A lone histidine stands among the aspartates and glutamates along one helix of a dynein light chain from Opisthorchiidae, a family of parasitic flukes. That acidic face, with nearby strand residues and the chain's N-terminal tail, is the site for our nanobody.

The target: MEGQDSKKAQVIKAEMDTELQDEAIHTAAEACDRYDELSEIIEFVKKEFDKKHGQCWHCFAGTSFCSYFTCEENCFINFSYDGREFLLFKTPTGSN

The starting nanobody: QLQLVESGGGLVQAGGSMRLSCAASRNIYYLIMGWHRQAPGKQRELVAKIRASRITYADSVKGRFTISRDNTKNTVYLQMNSLKVEDTAVYYCAARSYTSDDAYWGQGTQVTVSS

Predicted structure:
Amino acid sequence: MEGQDSKKAQVIKAEMDTELQDEAIHTAAEACDRYDELSEIIEFVKKEFDKKHGQCWHCFAGTSFCSYFTCEENCFINFSYDGREFLLFKTPTGSN
Amino acid sequence: QLQLVESGGGLVQAGGSMRLSCAASRNIYYLIMGWHRQAPGKQRELVAKIRASRITYADSVKGRFTISRDNTKNTVYLQMNSLKVEDTAVYYCAARSYTSDDAYWGQGTQVTVSS
């Protein structure tokens, strides 16, 4: 008997509207339900956000990493879910 | 905040069907939604839960109950078929975010199954 609703997320740090934070966490949960491989999970999350919110989003996940980056205002979240830390943020498109 | 209002309960003969509705006061698309029930003198128990596309049922209701939601109406449903006297309980709608231990609860709706 497997309880999926017992999985809990925690926002570690965010500069992002609350509804978008909820969407990010929901999207990661959906990816984890669909895929076993972490590479597929983060690909799903990145692609869903590009589709819904415009490019370019980036997604990292794991258990031990450091990061330093510049991102668009109000487009950053770092959260834990299912034993992993997720980092999702947006950078400008490369258009000139 | 979030308000949940259950409806659709009542009296039904064993073997019958009933559909419960739970109207939410705002968007529930990114939330974990569920139905729980509490029979007299018993602890509240999970009946069904829906999260994105993942659905979970209590063993006692599998194959008989179906949870669904309509995000355009902010409403969650529980279709109950092949009802048994043991299904008699107050049924509660619940909503929870992924980041919270606490759920929002409705006031409950009584379902009574007579033999």

Nothing here is measured: the structures are predictions, and each effect comes from comparing modelled interfaces. Residues are numbered sequentially along each chain, not by an antibody scheme. Every round makes two substitutions in the running best nanobody.

Round one puts isoleucine in place of Tyr98 and valine in place of Thr99, both in CDR3. Tyr98 rests against the target's Ile25, His26, Ala29 and Tyr81 and forms a backbone-to-backbone hydrogen bond with its Ala9, which Thr99 also touches. Predicted affinity falls sharply. No reliable binding arrangement emerges, perhaps because isoleucine cannot cover the surface that the ring did.

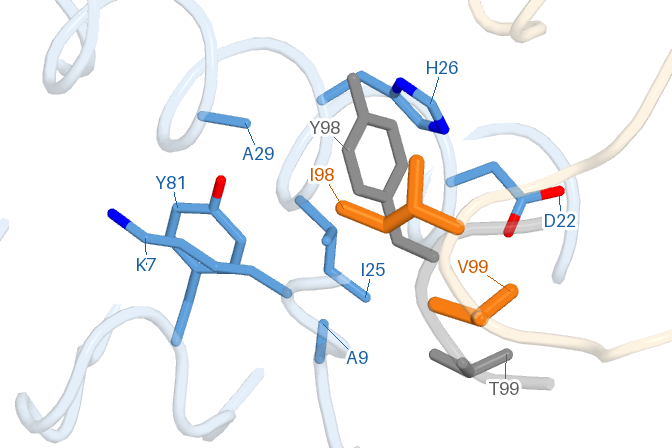
Ile98 and Val99 near the target's Ala9, His26 and Tyr81, with old side chains gray, new ones orange and target residues blue. Throughout, dashed lines are the polar contacts of just the one model drawn; some don't hold up in repeat predictions, and the text doesn't count them.

Round two tries asparagine in place of Tyr30 in CDR1 and glutamate in place of Arg51 in CDR2. Tyr30 lies across the target's Asp22, Glu23 and His26, hydrogen bonding to Glu23, while Arg51 forms a salt bridge with its Asp33. Predicted affinity hardly moves, and the pair is not kept. The hydrogen bond and bridge disappear, but Asn30 touches the same patch, and new contacts may compensate, including the binder's Tyr29 against the target's His26.

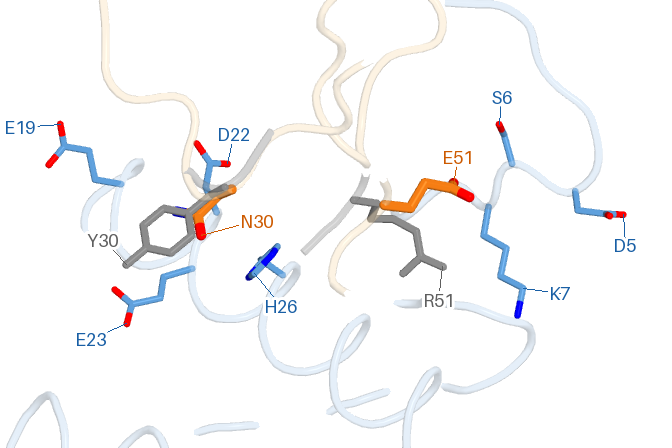
Asn30 and Glu51 with the target's Lys7, Asp22, Glu23 and His26.

Next come arginine in place of Lys49 in CDR2 and proline in place of Arg96 in CDR3. Both original residues graze the target's tail around Asp5 and Ser6. The pair is expected to hurt badly. The binder's placement becomes uncertain, possibly because proline constrains the CDR3 backbone.

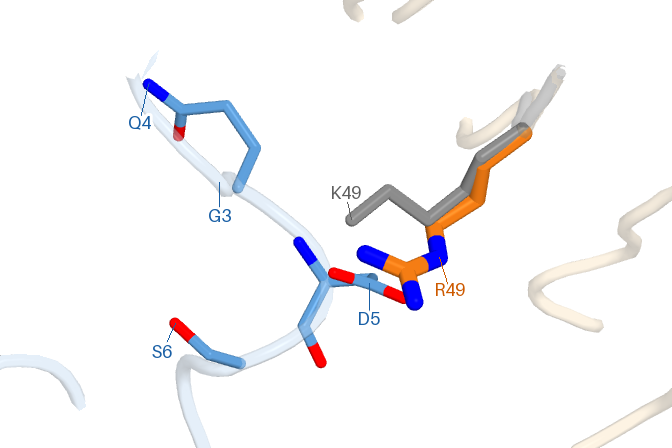
Arg49, overlaid on the earlier design's pose, beside the target's Gly3 to Ser6.

Round four has aspartate in place of Ser53, a CDR2 residue brushing the target's Glu30, and glycine in place of Asp101, a CDR3 residue salt-bridged to its Lys8. Predicted affinity falls. There is no dependable complex to inspect, though an acid near Glu30 could be repelled and glycine could loosen CDR3.

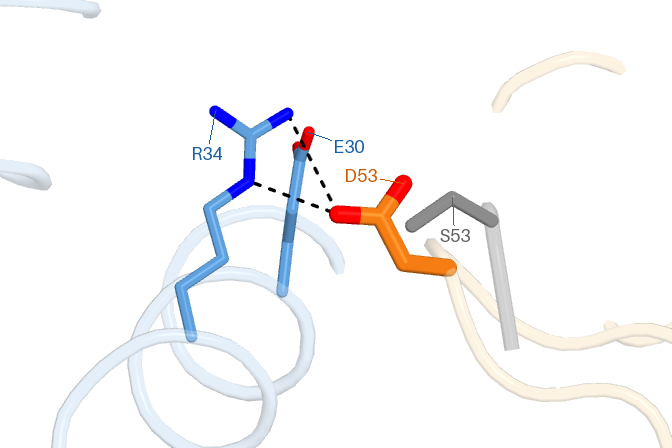
Asp53 with the target's Glu30 and Arg34.

Round five brings histidine in place of Tyr98, which spans the target's helix and Tyr81, and glycine in place of Ser100, which skims its Lys8. These substitutions are expected to hurt. The binder has no convincing position, and a smaller, more polar ring or a floppier loop could be responsible.

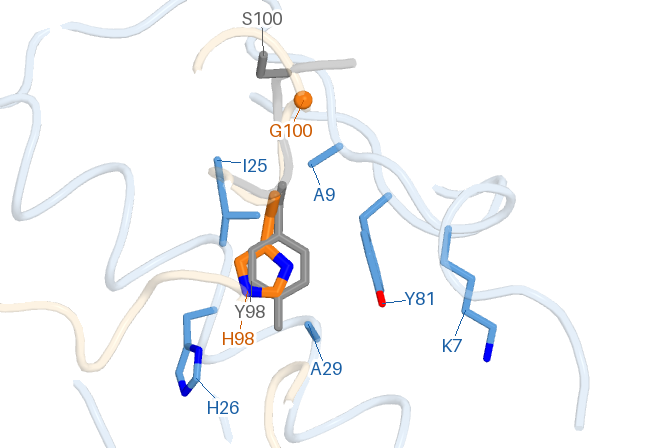
His98 and Gly100 with the target's Ala9, Ile25, His26 and Tyr81.

Isoleucine in place of Tyr98 returns in round six, now with glutamate in place of Thr99, the neighbor of the target's Ala9. Predicted affinity falls steeply, leaving no trustworthy arrangement. Two different partners at position 99 give the same result, which casts suspicion on the shared loss of tyrosine.

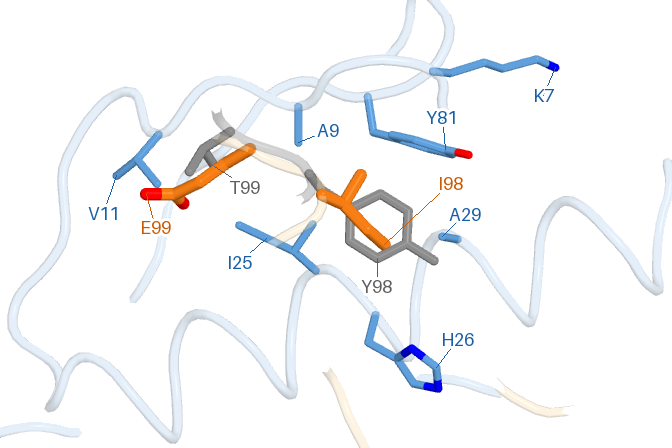
Ile98 and Glu99 with the target's Ala9, Val11, His26 and Tyr81.

Round seven places phenylalanine in place of Leu31 in CDR1 and arginine in place of Ser97 in CDR3. Neither old residue touches the target consistently. Predicted affinity rises, and this becomes the running best. Arg97 forms a salt bridge with the target's Asp22, while Phe31 makes no lasting contact. A positive charge reaching the acidic helix is the likelier explanation, although the two are not tested apart.

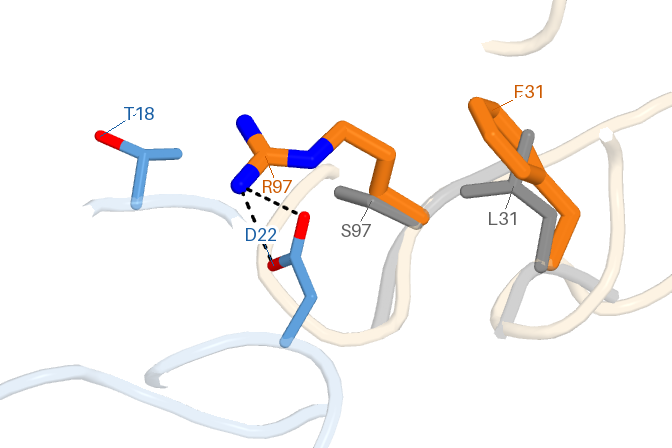
Arg97 and Phe31 with the target's Thr18 and Asp22.

On that background, round eight tries phenylalanine in place of Ile32, which grazes the target's Lys7 from CDR1, and valine in place of Ala103, a CDR3 residue with no regular contact. The combination is expected to hurt. Phe32 presses more fully against Lys7 and Val103 stays clear, so the contacts do not explain the loss.

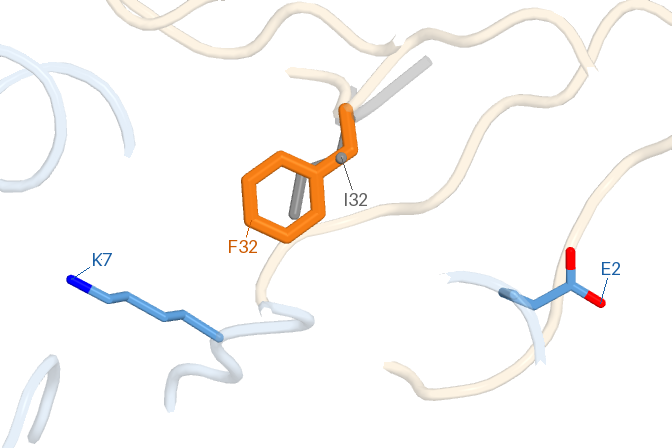
Phe32 with the target's Glu2 and Lys7.

Round nine puts aspartate in place of Tyr98, against the target's helix, and glutamine in place of Asp101, the partner of its Lys8. There is a large fall in predicted affinity. The complex cannot be modelled with confidence, and a short, charged side chain probably suits the nonpolar surface of the target's Ile25 and Ala29 poorly.

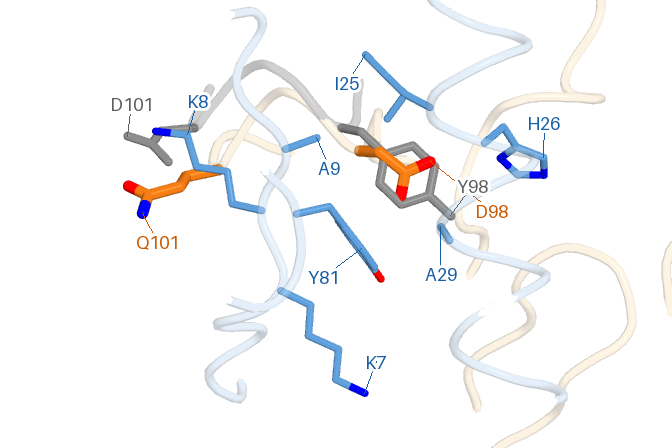
Asp98 and Gln101 with the target's Lys8, Ile25, Ala29 and Tyr81.

Round ten uses glutamine in place of Asn27 in CDR1 and aspartate in place of Ser100. The originals lightly touch the target's Glu19 and Lys8, respectively. The pair is expected to help, and both join the running best. The contacts remain faint and offer no clear reason, though longer reach toward Glu19 or a negative charge near Lys8 might contribute.

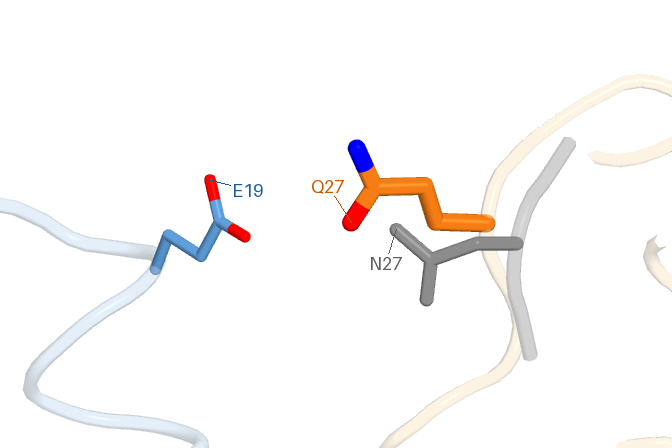
Gln27 beside the target's Glu19.

Round eleven combines glycine in place of Arg96, which now hydrogen bonds to the backbone of the target's Lys7, with aspartate in place of Tyr98 at the helix. Predicted affinity falls a long way. With no credible binding mode to examine, the likely cause is losing the ring, the arginine's hydrogen bond, or both.

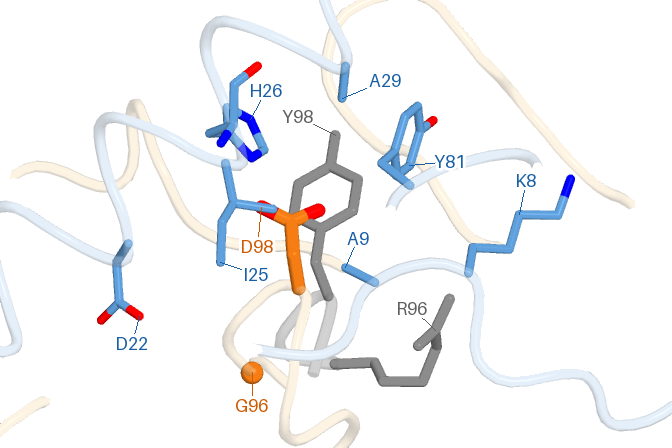
Asp98 and Gly96 with the target's Lys8, Ala9, His26 and Tyr81.

In round twelve, threonine in place of Lys49 accompanies alanine in place of Asp101. Lys49 now leans on the target's Asp5, and Asp101 still pairs with its Lys8. Predicted affinity holds about level, so the running best stands. Thr49 keeps its contact, Ala101 gives up the bridge, and the binder's Arg51 no longer sits close to the like-charged Lys7 of the target. Either the bridge matters little or that relief offsets it.

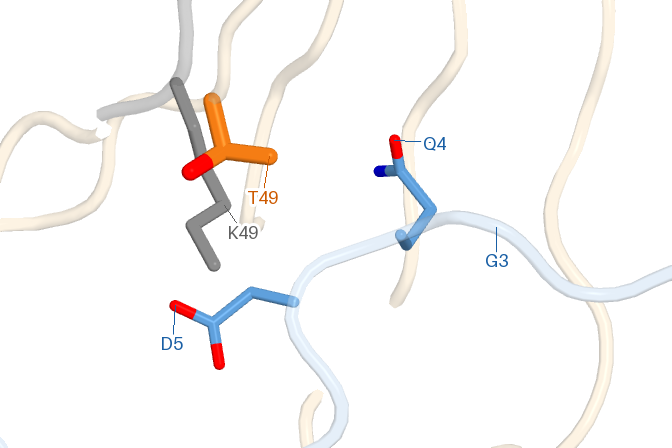
Thr49 with the target's Gly3, Gln4 and Asp5.

Round thirteen tries leucine in place of Tyr30, on the target's Asp22, Glu23 and His26, and asparagine in place of Arg51, now bridging its Asp5 and Asp33. This is expected to hurt. Leu30 keeps the packing without the hydrogen bond, both bridges vanish, and the target's His26 trades contact with the binder's Tyr98 for Ala52. Since round two tolerated changes at both positions, that disturbance of Tyr98 may matter more than the lost charge.

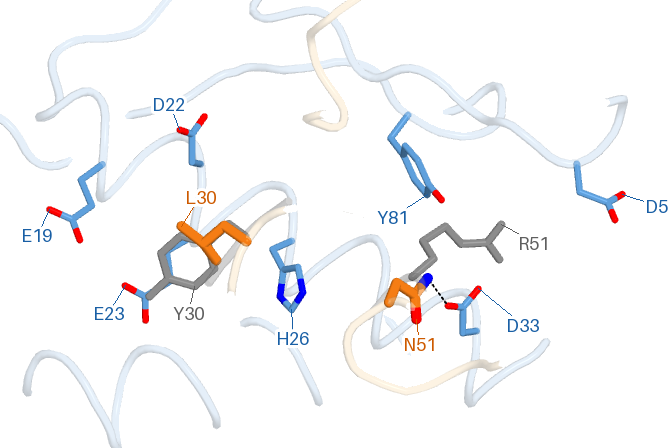
Leu30 and Asn51 with the target's Asp5, Glu23, His26 and Asp33.

Next is glutamate in place of Asp101, opposite the target's Lys8, with proline in place of Ala103, which lacks a steady partner. Little change in affinity is predicted, and neither is carried forward. Glu101 preserves the salt bridge and Pro103 stays off the target, suggesting that either acid serves.

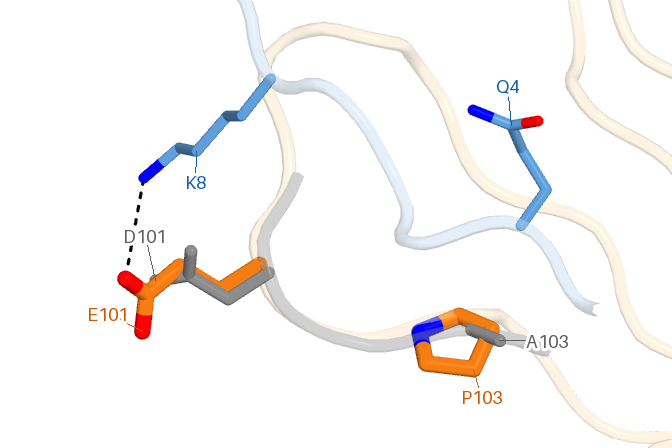
Glu101 and Pro103 with the target's Gln4 and Lys8.

Round fifteen changes both acids near the target's Lys8, with serine in place of Asp100, which brushes it, and proline in place of Asp101, which bridges to it. Predicted affinity falls. Neither new residue holds a contact, although the binder's Arg54 gains a bridge to the target's Asp5. Alanine was tolerated at 101, so the cost may lie in removing both charges or in proline's rigidity.

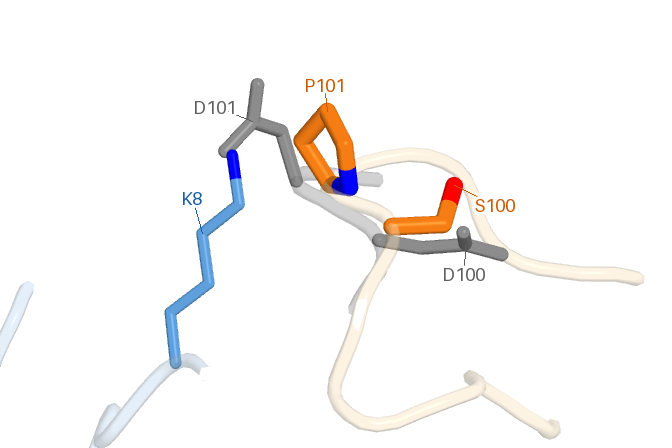
Pro101 and Ser100 with the target's Lys8.

Round sixteen pairs threonine in place of Lys49, on the target's Asp5, with tyrosine in place of Arg96, bonded to its Lys7 backbone. Together they are expected to hurt. Tyr96 and the binder's Ile32 settle against the target's Met1, but the hydrogen bond goes, Thr49 only grazes Asp5, and the binder's Asp101 loses its packing against the target's Lys8. Threonine appeared in a neutral pair earlier, making position 96 the stronger suspect.

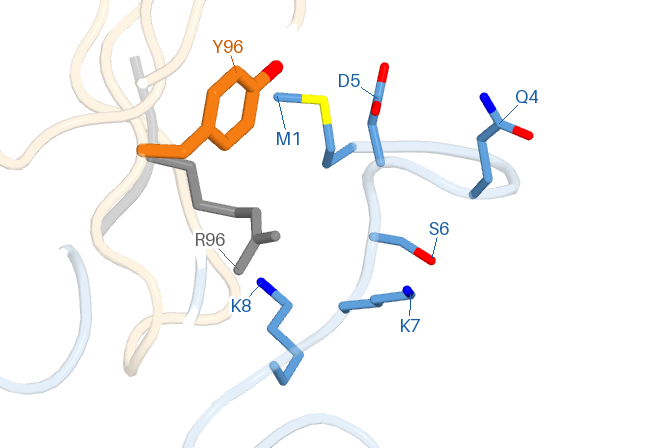
Tyr96 with the target's Met1 and Gln4 to Lys8.

Round seventeen has tryptophan in place of Tyr30, which hydrogen bonds to the target's Glu23, and lysine in place of Arg97, which bridges to its Asp22. The result is a fall in predicted affinity. The helix packing and the bridge survive, but the hydrogen bond is lost, as is the packing of the binder's Asp101 against the target's Lys8. Even similar side chains may shift the fit.

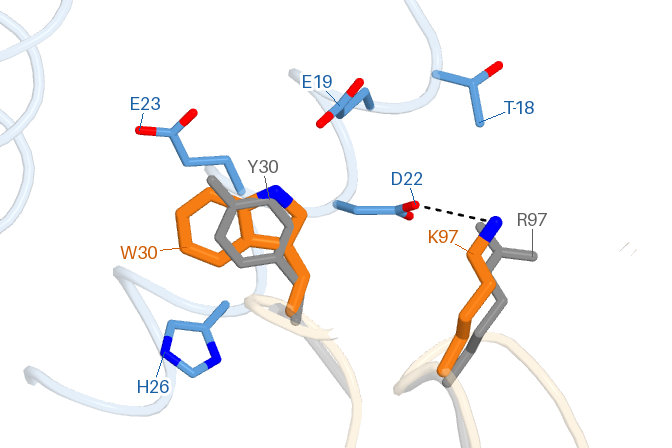
Trp30 and Lys97 with the target's Asp22, Glu23 and His26.

Round eighteen puts proline in place of Ser53, which skims the target's Glu30, Asp33 and Arg34, and leucine in place of Ala94, which has no regular contact at the base of CDR3. Predicted affinity falls. Pro53 sits more snugly against the two acids and Leu94 stays clear, but the binder's Arg96 loses its hydrogen bond to the target's Lys7, which may outweigh the added packing.

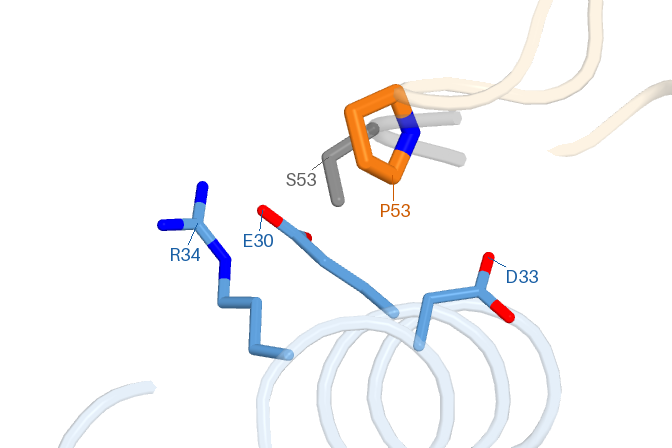
Pro53 with the target's Glu30, Asp33 and Arg34.

Round nineteen brings tyrosine in place of Met33, a CDR1 residue without a consistent contact, and glutamate in place of Asp100, at the fringe of the target's Lys8. Predicted affinity rises sharply, and both are kept. Tyr33 only brushes the target's Met1 and Glu100 still just grazes Lys8, so these contacts do not explain so large a gain.

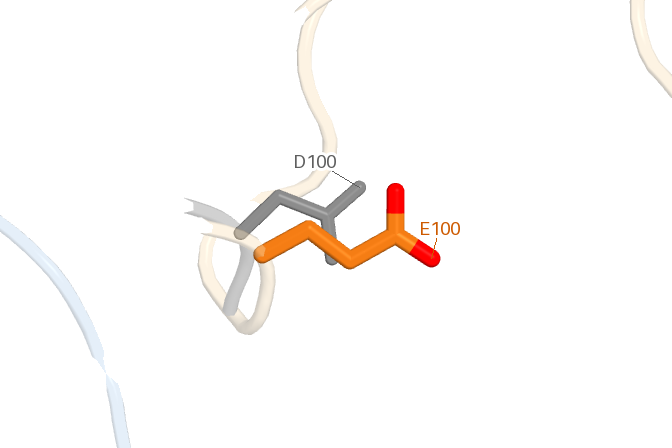
Glu100, with no target residue near enough to be drawn.

That design is the best overall, with predicted affinity far above the start and a confidently modelled interface. It carries Gln27, Phe31, Tyr33, Arg97 and Glu100.

Its sequence: QLQLVESGGGLVQAGGSMRLSCAASRQIYYFIYGWHRQAPGKQRELVAKIRASRITYADSVKGRFTISRDNTKNTVYLQMNSLKVEDTAVYYCAARRYTEDDAYWGQGTQVTVSS

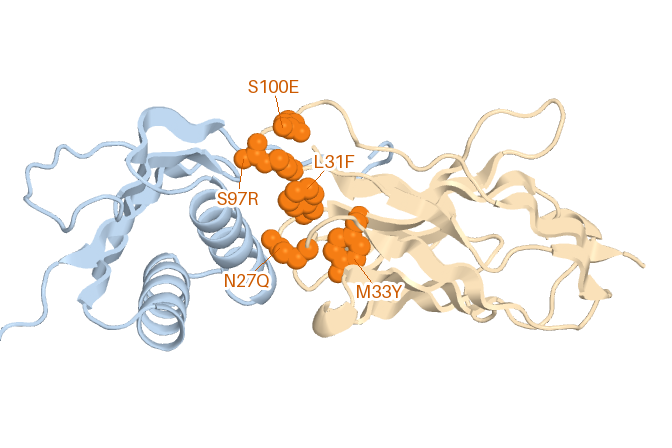
The whole final complex, with the target pale blue, the binder pale orange and side chains that differ from the start as orange spheres.

The predictions favor, above all, tyrosine at binder position 98, covering the target's Ile25, His26, Ala29 and Tyr81 while its backbone bonds to Ala9. Every pair that replaces it lowers predicted affinity. Along the acidic helix they favor positive and hydrogen-bonding side chains: in the best design, Arg97 meets the target's Asp22, Arg51 and Arg54 meet its Asp33, and Gln27 bonds to its Glu19. The binder's Tyr30 also covers the helix, although it and Arg51 can be exchanged together without predicted cost in one combination.

Toward the target's tail, the predictions favor Arg96 bonded to the Lys7 backbone and at least one acid at binder position 100 or 101, near Lys8. Phe31 and Tyr33 belong to favored pairs, but their own contributions are unresolved. The things to avoid are smaller side chains at 98, substitutions that disturb Arg96, and glycine or proline between positions 96 and 101, all of which appear only in pairs expected to hurt.